Scientist: An isoleucine sits on a loop beside two helices of our target, a response regulator from Streptomyces. A minibinder of 65 residues is modelled against that surface.

The target sequence is: MLVVDDEPHLREQLTQTFLLAGYRVTCAAGGVQALNAAVAEPPDLVVLDVGLPDIDGWEVARQLRRLGRGGPVLFLTTGPAPTEADDPLGEFGGRTGDARIPKPLRLEEVVRRASEALAAENAEGG

The starting binder is: SEDERRERELTEAQEEFLREYQRFRRHAGDASPEERRLMREKVDESTERHLRAMEYFVRRRRERQ

Structure prediction before any mutation:
């Protein structure tokens, strides 16, 4: 799986939490790093902070999907997801199977949602 | 060397992608629908060039391993 967050403490917490849950984890601190990591080793799931410093997480997810890289995305958000009023041109990503988890995070919920997303993806694409 | 040329191409493609994305973020809200489509196309093209350049080094690493 790929964990993308520019905040070092949260990124390490997520990484350790998923390592303890038995996942192989690749980390990225920004959007370009996330795209590069996904090319180098395509992840089966992406945990993705929206507020990245170089490109926002919505654009990262859009590019991963457009290029067929990455599986389901769990977006880490600070507030409500963009509405059509906030995204009138349809620039923000979102598809069946993606999920949004608001901060502050409950790490056990993040792990549960990741397990559910992978289980759903495997049943669908299997 | 070919690796050095490919590294320059990767750096240039990444910089182009970030420039096109930042241009899009600054100006797309004020752009006509056609201008916005063209800006989106430039972002998508530069992203693809960047990731194709990255794939070269992934393949090279696998061949050496």
């Amino acid at each position: 799986m790929l964990v993308v967050d520019d905040e070092p403490h949260l990124r390490e917490q997520l990484t350790q939490t998923f390592l303890l849950a038995g996942y192989r984890v690749t980390c990225a601190a920004g959007g370009v790093q996330a795209l590069n990591a996904a090319v180098a080793e395509p992840p089966d799931l992406v945990v993705l902070d929206v507020g990245l410093p170089d490109i926002d997480g919505w654009e990262v997810a859009r590019q991963l999907r457009r290029l067929g890289r990455g599986g389901p995305v769990l977006f880490l958000t600070t507030g409500p997801a963009p509405t059509e009023a906030d995204d009138p041109l349809g620039e923000f990503g979102g598809r069946t199977g993606d999920a949004r988890i608001p901060k502050p995070l409950r790490l056990e919920e993040v792990v549960r949602r990741a397990s559910e997303a992978l289980a759903a993806e495997n049943a669908e694409g299997g | 060397s070919e690796d050095e040329r490919r590294e320059r191409e990767l750096t240039e493609a990444q910089e182009e992608f970030l420039r096109e994305y930042q241009r899009f973020r600054r100006h797309a809200g004020d752009a006509s629908p056609e201008e916005r489509r063209l800006m989106r196309e430039k972002v998508d093209e530069s992203t693809e060039r960047h990731l194709r350049a990255m794939e070269y080094f992934v393949r090279r690493r696998r061949e050496r391993q």

Colleague: Every structure and binding outcome here is a computed prediction, not a measurement. Each step makes swaps in the parent, the best design so far, and is compared with it.

Scientist: Take p.Gln14Met/p.His50Thr. Gln14, on the binder's first helix, rests against target Val32, and His50, on its second, hydrogen-bonds to target Asn36. What happens?

Colleague: The pair is far inferior by the score. Met14 still touches Val32, but Thr50 has no steady partner. The lost hydrogen bond may matter, though neither swap is tested alone.

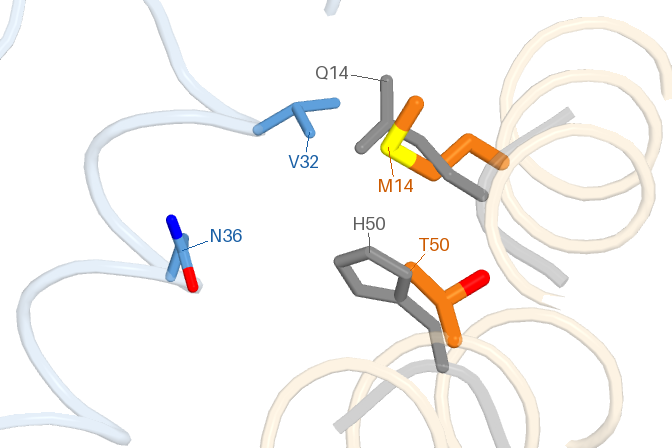
The swaps p.Gln14Met/p.His50Thr near target Val32 and Asn36, with old side chains gray, new ones orange and target residues blue. These views use one predicted model apiece and draw its polar contacts as dashes; only those that persist from model to model count as bonds in the text.

Scientist: What about p.Arg40Gln? This second-helix arginine forms salt bridges with target Glu59 and Glu91, while lying against the like-charged target Arg62.

Colleague: It is predicted to be harmful. Glutamine hydrogen-bonds to Glu59 and still touches target Arg62, but both bridges go, as does binder Phe24's contact with Glu91. That acidic pair probably favors a positive partner.

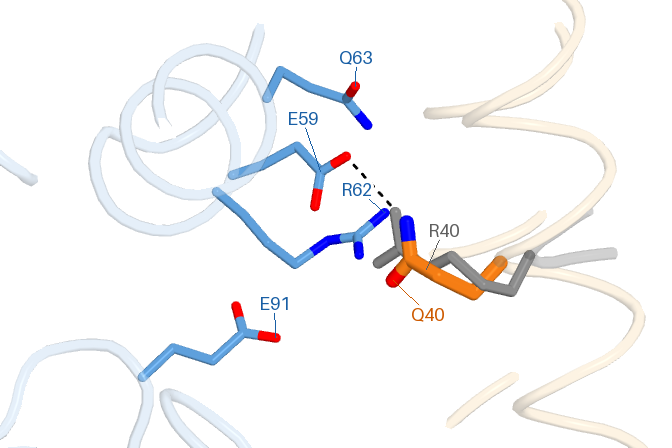
The swap p.Arg40Gln among target Glu59, Arg62 and Glu91.

Scientist: And p.Phe17Leu, where the first-helix ring meets target Val32, Leu35 and Ile55?

Colleague: That is superior by the score and becomes the parent. Leu17 touches only Ile55, which binder Leu18 now reaches too, while binder Leu51 leaves target Leu67. A smaller hydrophobic side chain may let the helix settle more comfortably against the loop.

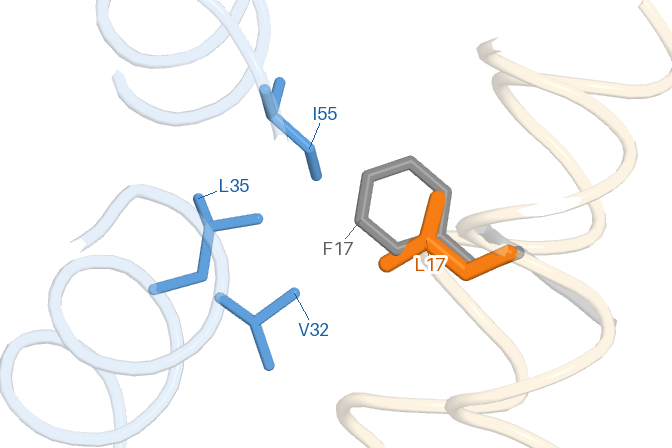
The swap p.Phe17Leu facing target Val32, Leu35 and Ile55.

Scientist: How does p.Leu18Phe/p.Thr47Glu fare? Leu18 lies against target Val32 and Ile55, and Thr47, on the second helix, against target Gln63.

Colleague: It is predicted to be very harmful. The variant cannot be placed reliably, so its contacts are unknown. Crowding by the ring or an extra charge near target Glu59 could be responsible, but both are guesses.

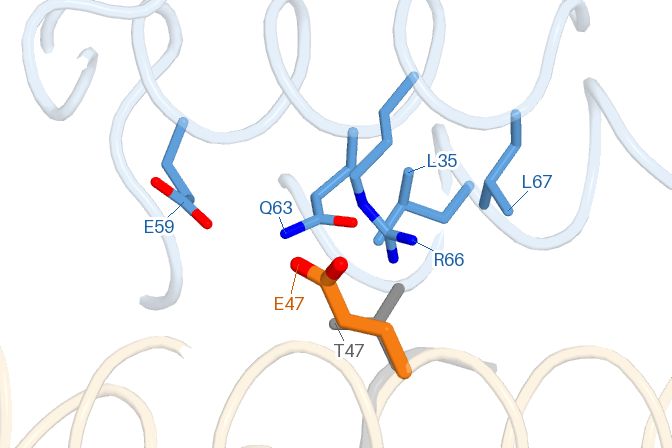
The swap p.Thr47Glu, with the variant laid onto the parent's pose, near target Glu59, Gln63 and Arg66.

Scientist: In p.His27Tyr, the first-helix histidine has no steady target contact. Does replacing it matter?

Colleague: The score is essentially unchanged, so the parent stays. Tyrosine finds no partner either, suggesting that this position lies outside the interface.

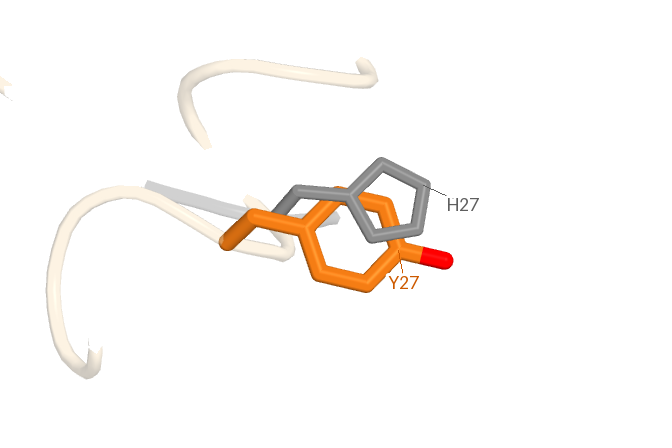
The swap p.His27Tyr, with no target residue close enough to draw.

Scientist: What of p.Leu17Trp, replacing the leucine that touches target Ile55?

Colleague: By the score it is far inferior. Tryptophan reaches target Val32, Leu35 and Ile55, and binder Leu51 regains target Leu67, much as with the original phenylalanine. More contact need not mean a better fit, and a bulky ring here may prop the helix at an awkward angle.

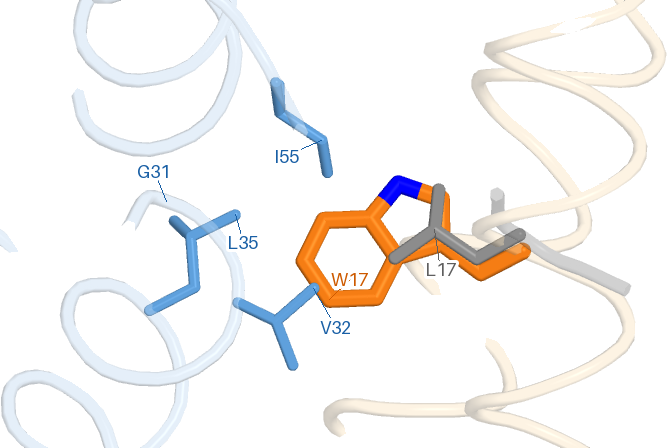
The swap p.Leu17Trp beside target Val32, Leu35 and Ile55.

Scientist: Consider p.Arg40Asp/p.Arg62Lys. Binder Arg40 pairs with target Glu59 and leans on target Arg62. The binder's own Arg62, late in the second helix, hydrogen-bonds to the backbone of target Ala40.

Colleague: Together they are predicted to be very harmful. Asp40 puts a negative charge beside Glu59, and Lys62 only grazes Ala40. Repulsion would fit the earlier glutamine result, although the lysine may share the blame.

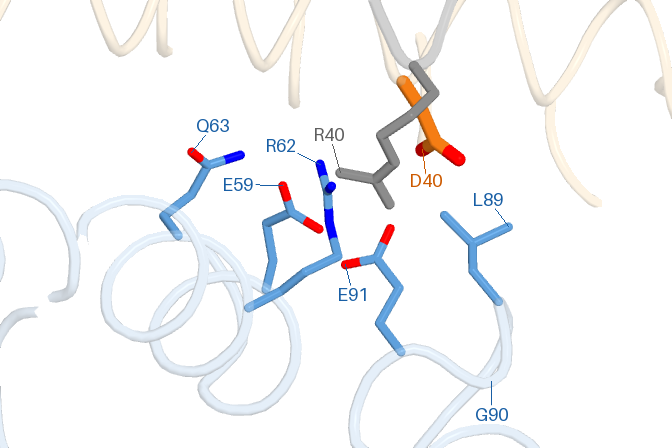
The swap p.Arg40Asp near target Glu59, Arg62 and Glu91.

Scientist: And p.Leu51Phe, on the second helix, where leucine covers target Leu35 and Val39?

Colleague: It is predicted to be harmless, but is not kept. The ring retains both contacts and adds target Leu67 and Arg69. There seems to be room for it, though the contacts don't explain why it brings no gain.

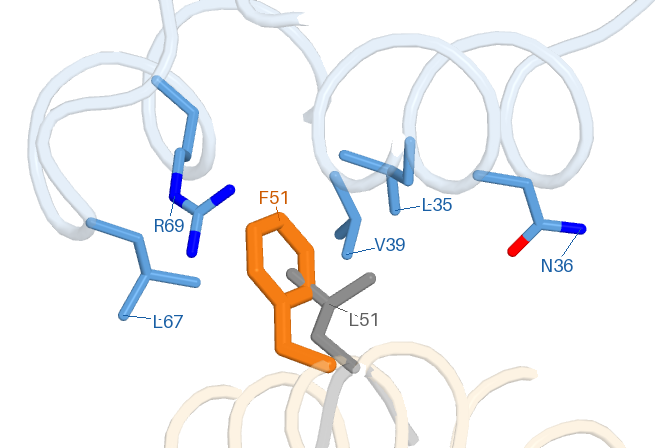
The swap p.Leu51Phe among target Leu35, Val39, Leu67 and Arg69.

Scientist: What comes of p.Gln14Arg/p.Glu48Ser? Gln14 touches target Val32, while Glu48, on the second helix, lies against target Arg66 in a salt bridge.

Colleague: This step is predicted to be helpful, and both swaps join Leu17 in the parent. Arg14 keeps the Val32 contact, and Ser48 hydrogen-bonds to Arg66. Trading away a salt bridge doesn't obviously explain a gain, and neither swap can take the credit alone.

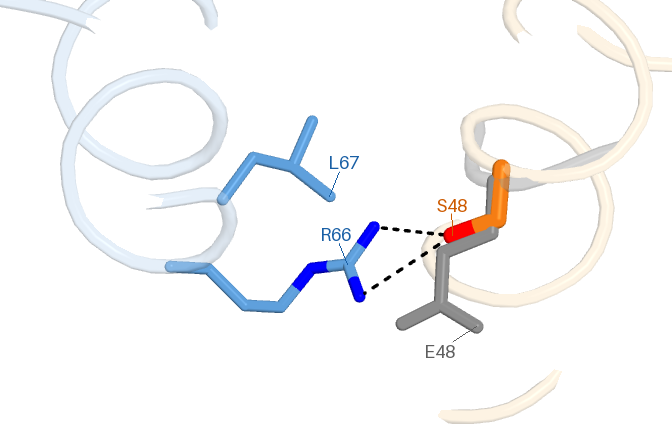
The swap p.Glu48Ser beside target Arg66 and Leu67.

Scientist: How about p.His27Asn/p.Gly29Glu? His27 has no steady partner, and nearby Gly29 just brushes target Leu89.

Colleague: The variant is about level with the parent, which stays. Neither new residue holds on to the target, so both are probably too peripheral to matter.

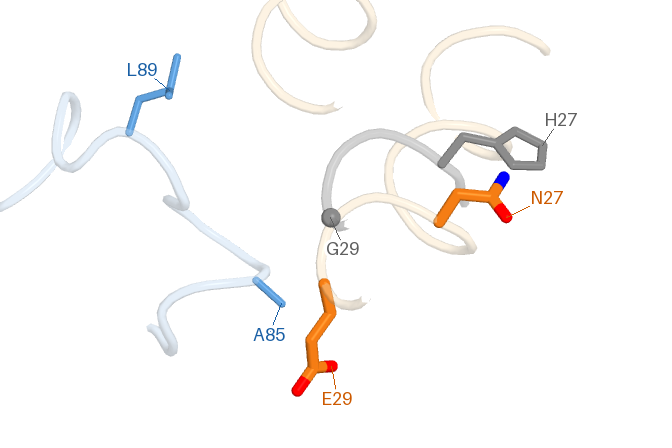
The swaps p.His27Asn/p.Gly29Glu with target Ala85 and Leu89.

Scientist: Between them is p.Ala28Gly, where alanine also skims target Leu89. What does that do?

Colleague: It is predicted to be harmless, and is not carried forward. Glycine makes similarly faint contact, so the methyl group apparently contributes little.

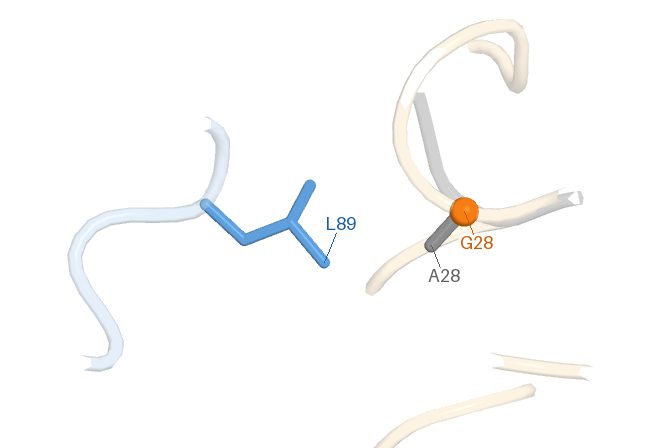
The swap p.Ala28Gly near target Leu89.

Scientist: Take p.Asp44Asn, on the second helix. The aspartate forms salt bridges with target Arg62 and Arg66, hydrogen-bonds to target Gln63, and sits near the like-charged target Glu59.

Colleague: The score hardly moves, and Asp44 stays. Asparagine loses the bridges but keeps the Gln63 bond, along with packing and a backbone hydrogen bond to Arg66. Relief from Glu59's repulsion may offset the lost attraction.

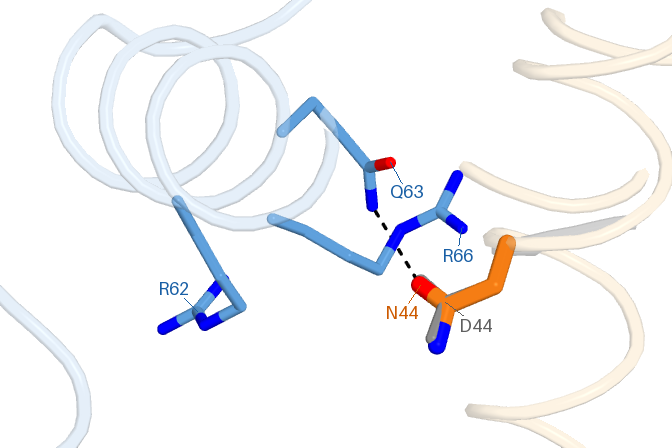
The swap p.Asp44Asn facing target Arg62, Gln63 and Arg66.

Scientist: And p.Leu17Met, at the leucine resting on target Ile55?

Colleague: It is neither superior nor inferior by the score, so leucine remains. Methionine touches target Val32 as well as Ile55. Its flexible chain probably fits where the rigid rings of phenylalanine and tryptophan sit less easily.

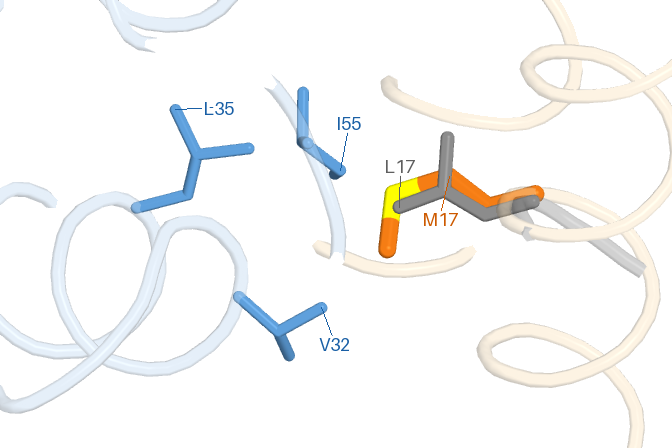
The swap p.Leu17Met near target Val32, Leu35 and Ile55.

Scientist: What happens with p.Phe24Asn? This first-helix ring lies against target Leu89 and Glu91.

Colleague: That is predicted to be very harmful. Asn24 has no steady contact, binder Leu17 loses target Ile55, and binder Tyr21 shifts its hydrogen bonds from target Asp56 to target Glu59 and Gln63. The ring may therefore help seat the whole helix.

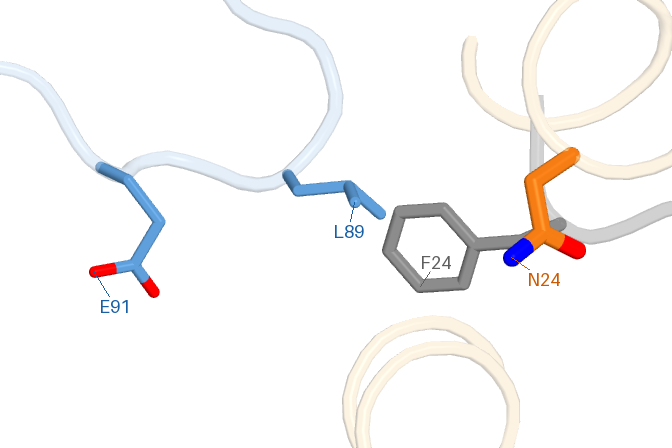
The swap p.Phe24Asn beside target Leu89 and Glu91.

Scientist: What about p.His27Phe, at the histidine that lacks a target partner?

Colleague: It is predicted to be harmless, and the parent stands. Like tyrosine and asparagine, phenylalanine makes no lasting contact, presumably because the target is out of reach.

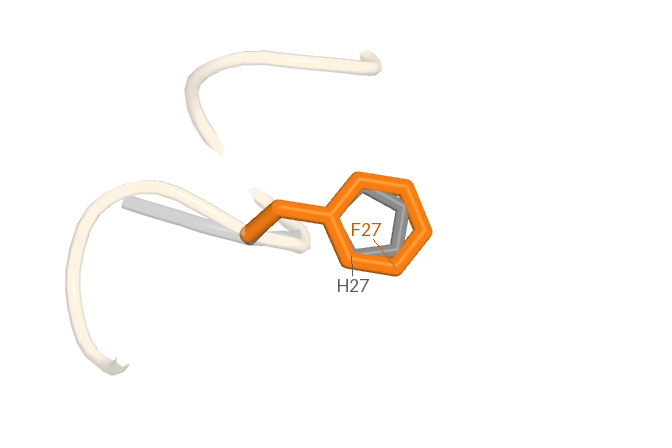
The swap p.His27Phe, with no target residue near enough to show.

Scientist: And p.Phe24Tyr, adding a hydroxyl to the ring on target Leu89 and Glu91?

Colleague: The two are about equal by the score, so Phe24 is retained. Tyrosine loses Glu91 but keeps Leu89. Set beside the asparagine result, this suggests that a ring against Leu89 is what counts.

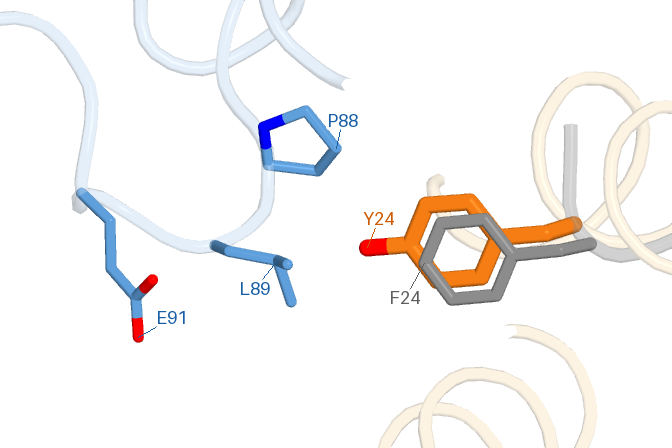
The swap p.Phe24Tyr near target Pro88, Leu89 and Glu91.

Scientist: Which design is best overall?

Colleague: The one carrying p.Gln14Arg/p.Phe17Leu/p.Glu48Ser. It is far superior to the start by the score, and its interface is predicted with confidence.

Its sequence is: SEDERRERELTEAREELLREYQRFRRHAGDASPEERRLMREKVDESTSRHLRAMEYFVRRRRERQ

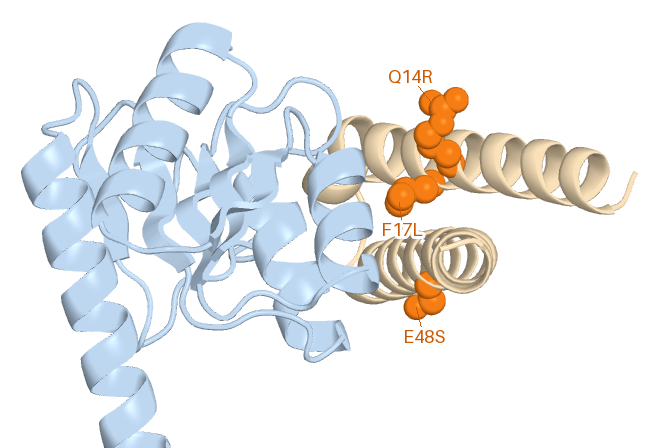
The whole final complex, with the target pale blue, the binder pale orange and side chains that differ from the start as orange spheres.

Scientist: So what does this target want from a binder?

Colleague: On the binder's first helix, the predictions favor leucine or methionine at 17 against target Ile55, and an aromatic ring at 24 against target Leu89. Between them, binder Leu18 covers target Val32 and Ile55, and binder Tyr21, never varied, hydrogen-bonds to target Asp56.

On the second helix, they favor arginine at 40 beside target Glu59 and Glu91. Position 44 accepts aspartate or asparagine near target Gln63 and Arg66, and 51 accepts leucine or phenylalanine over target Leu35 and Val39. Binder Arg14 and Ser48 are supported only as a pair, while the swaps at 27 to 29 make little difference.

The predictions argue against bulky rings at binder position 17, a small polar residue at 24, and a neutral or acidic one at 40. They also favor keeping binder Leu18, Thr47, His50 and Arg62, though that evidence comes only from paired swaps.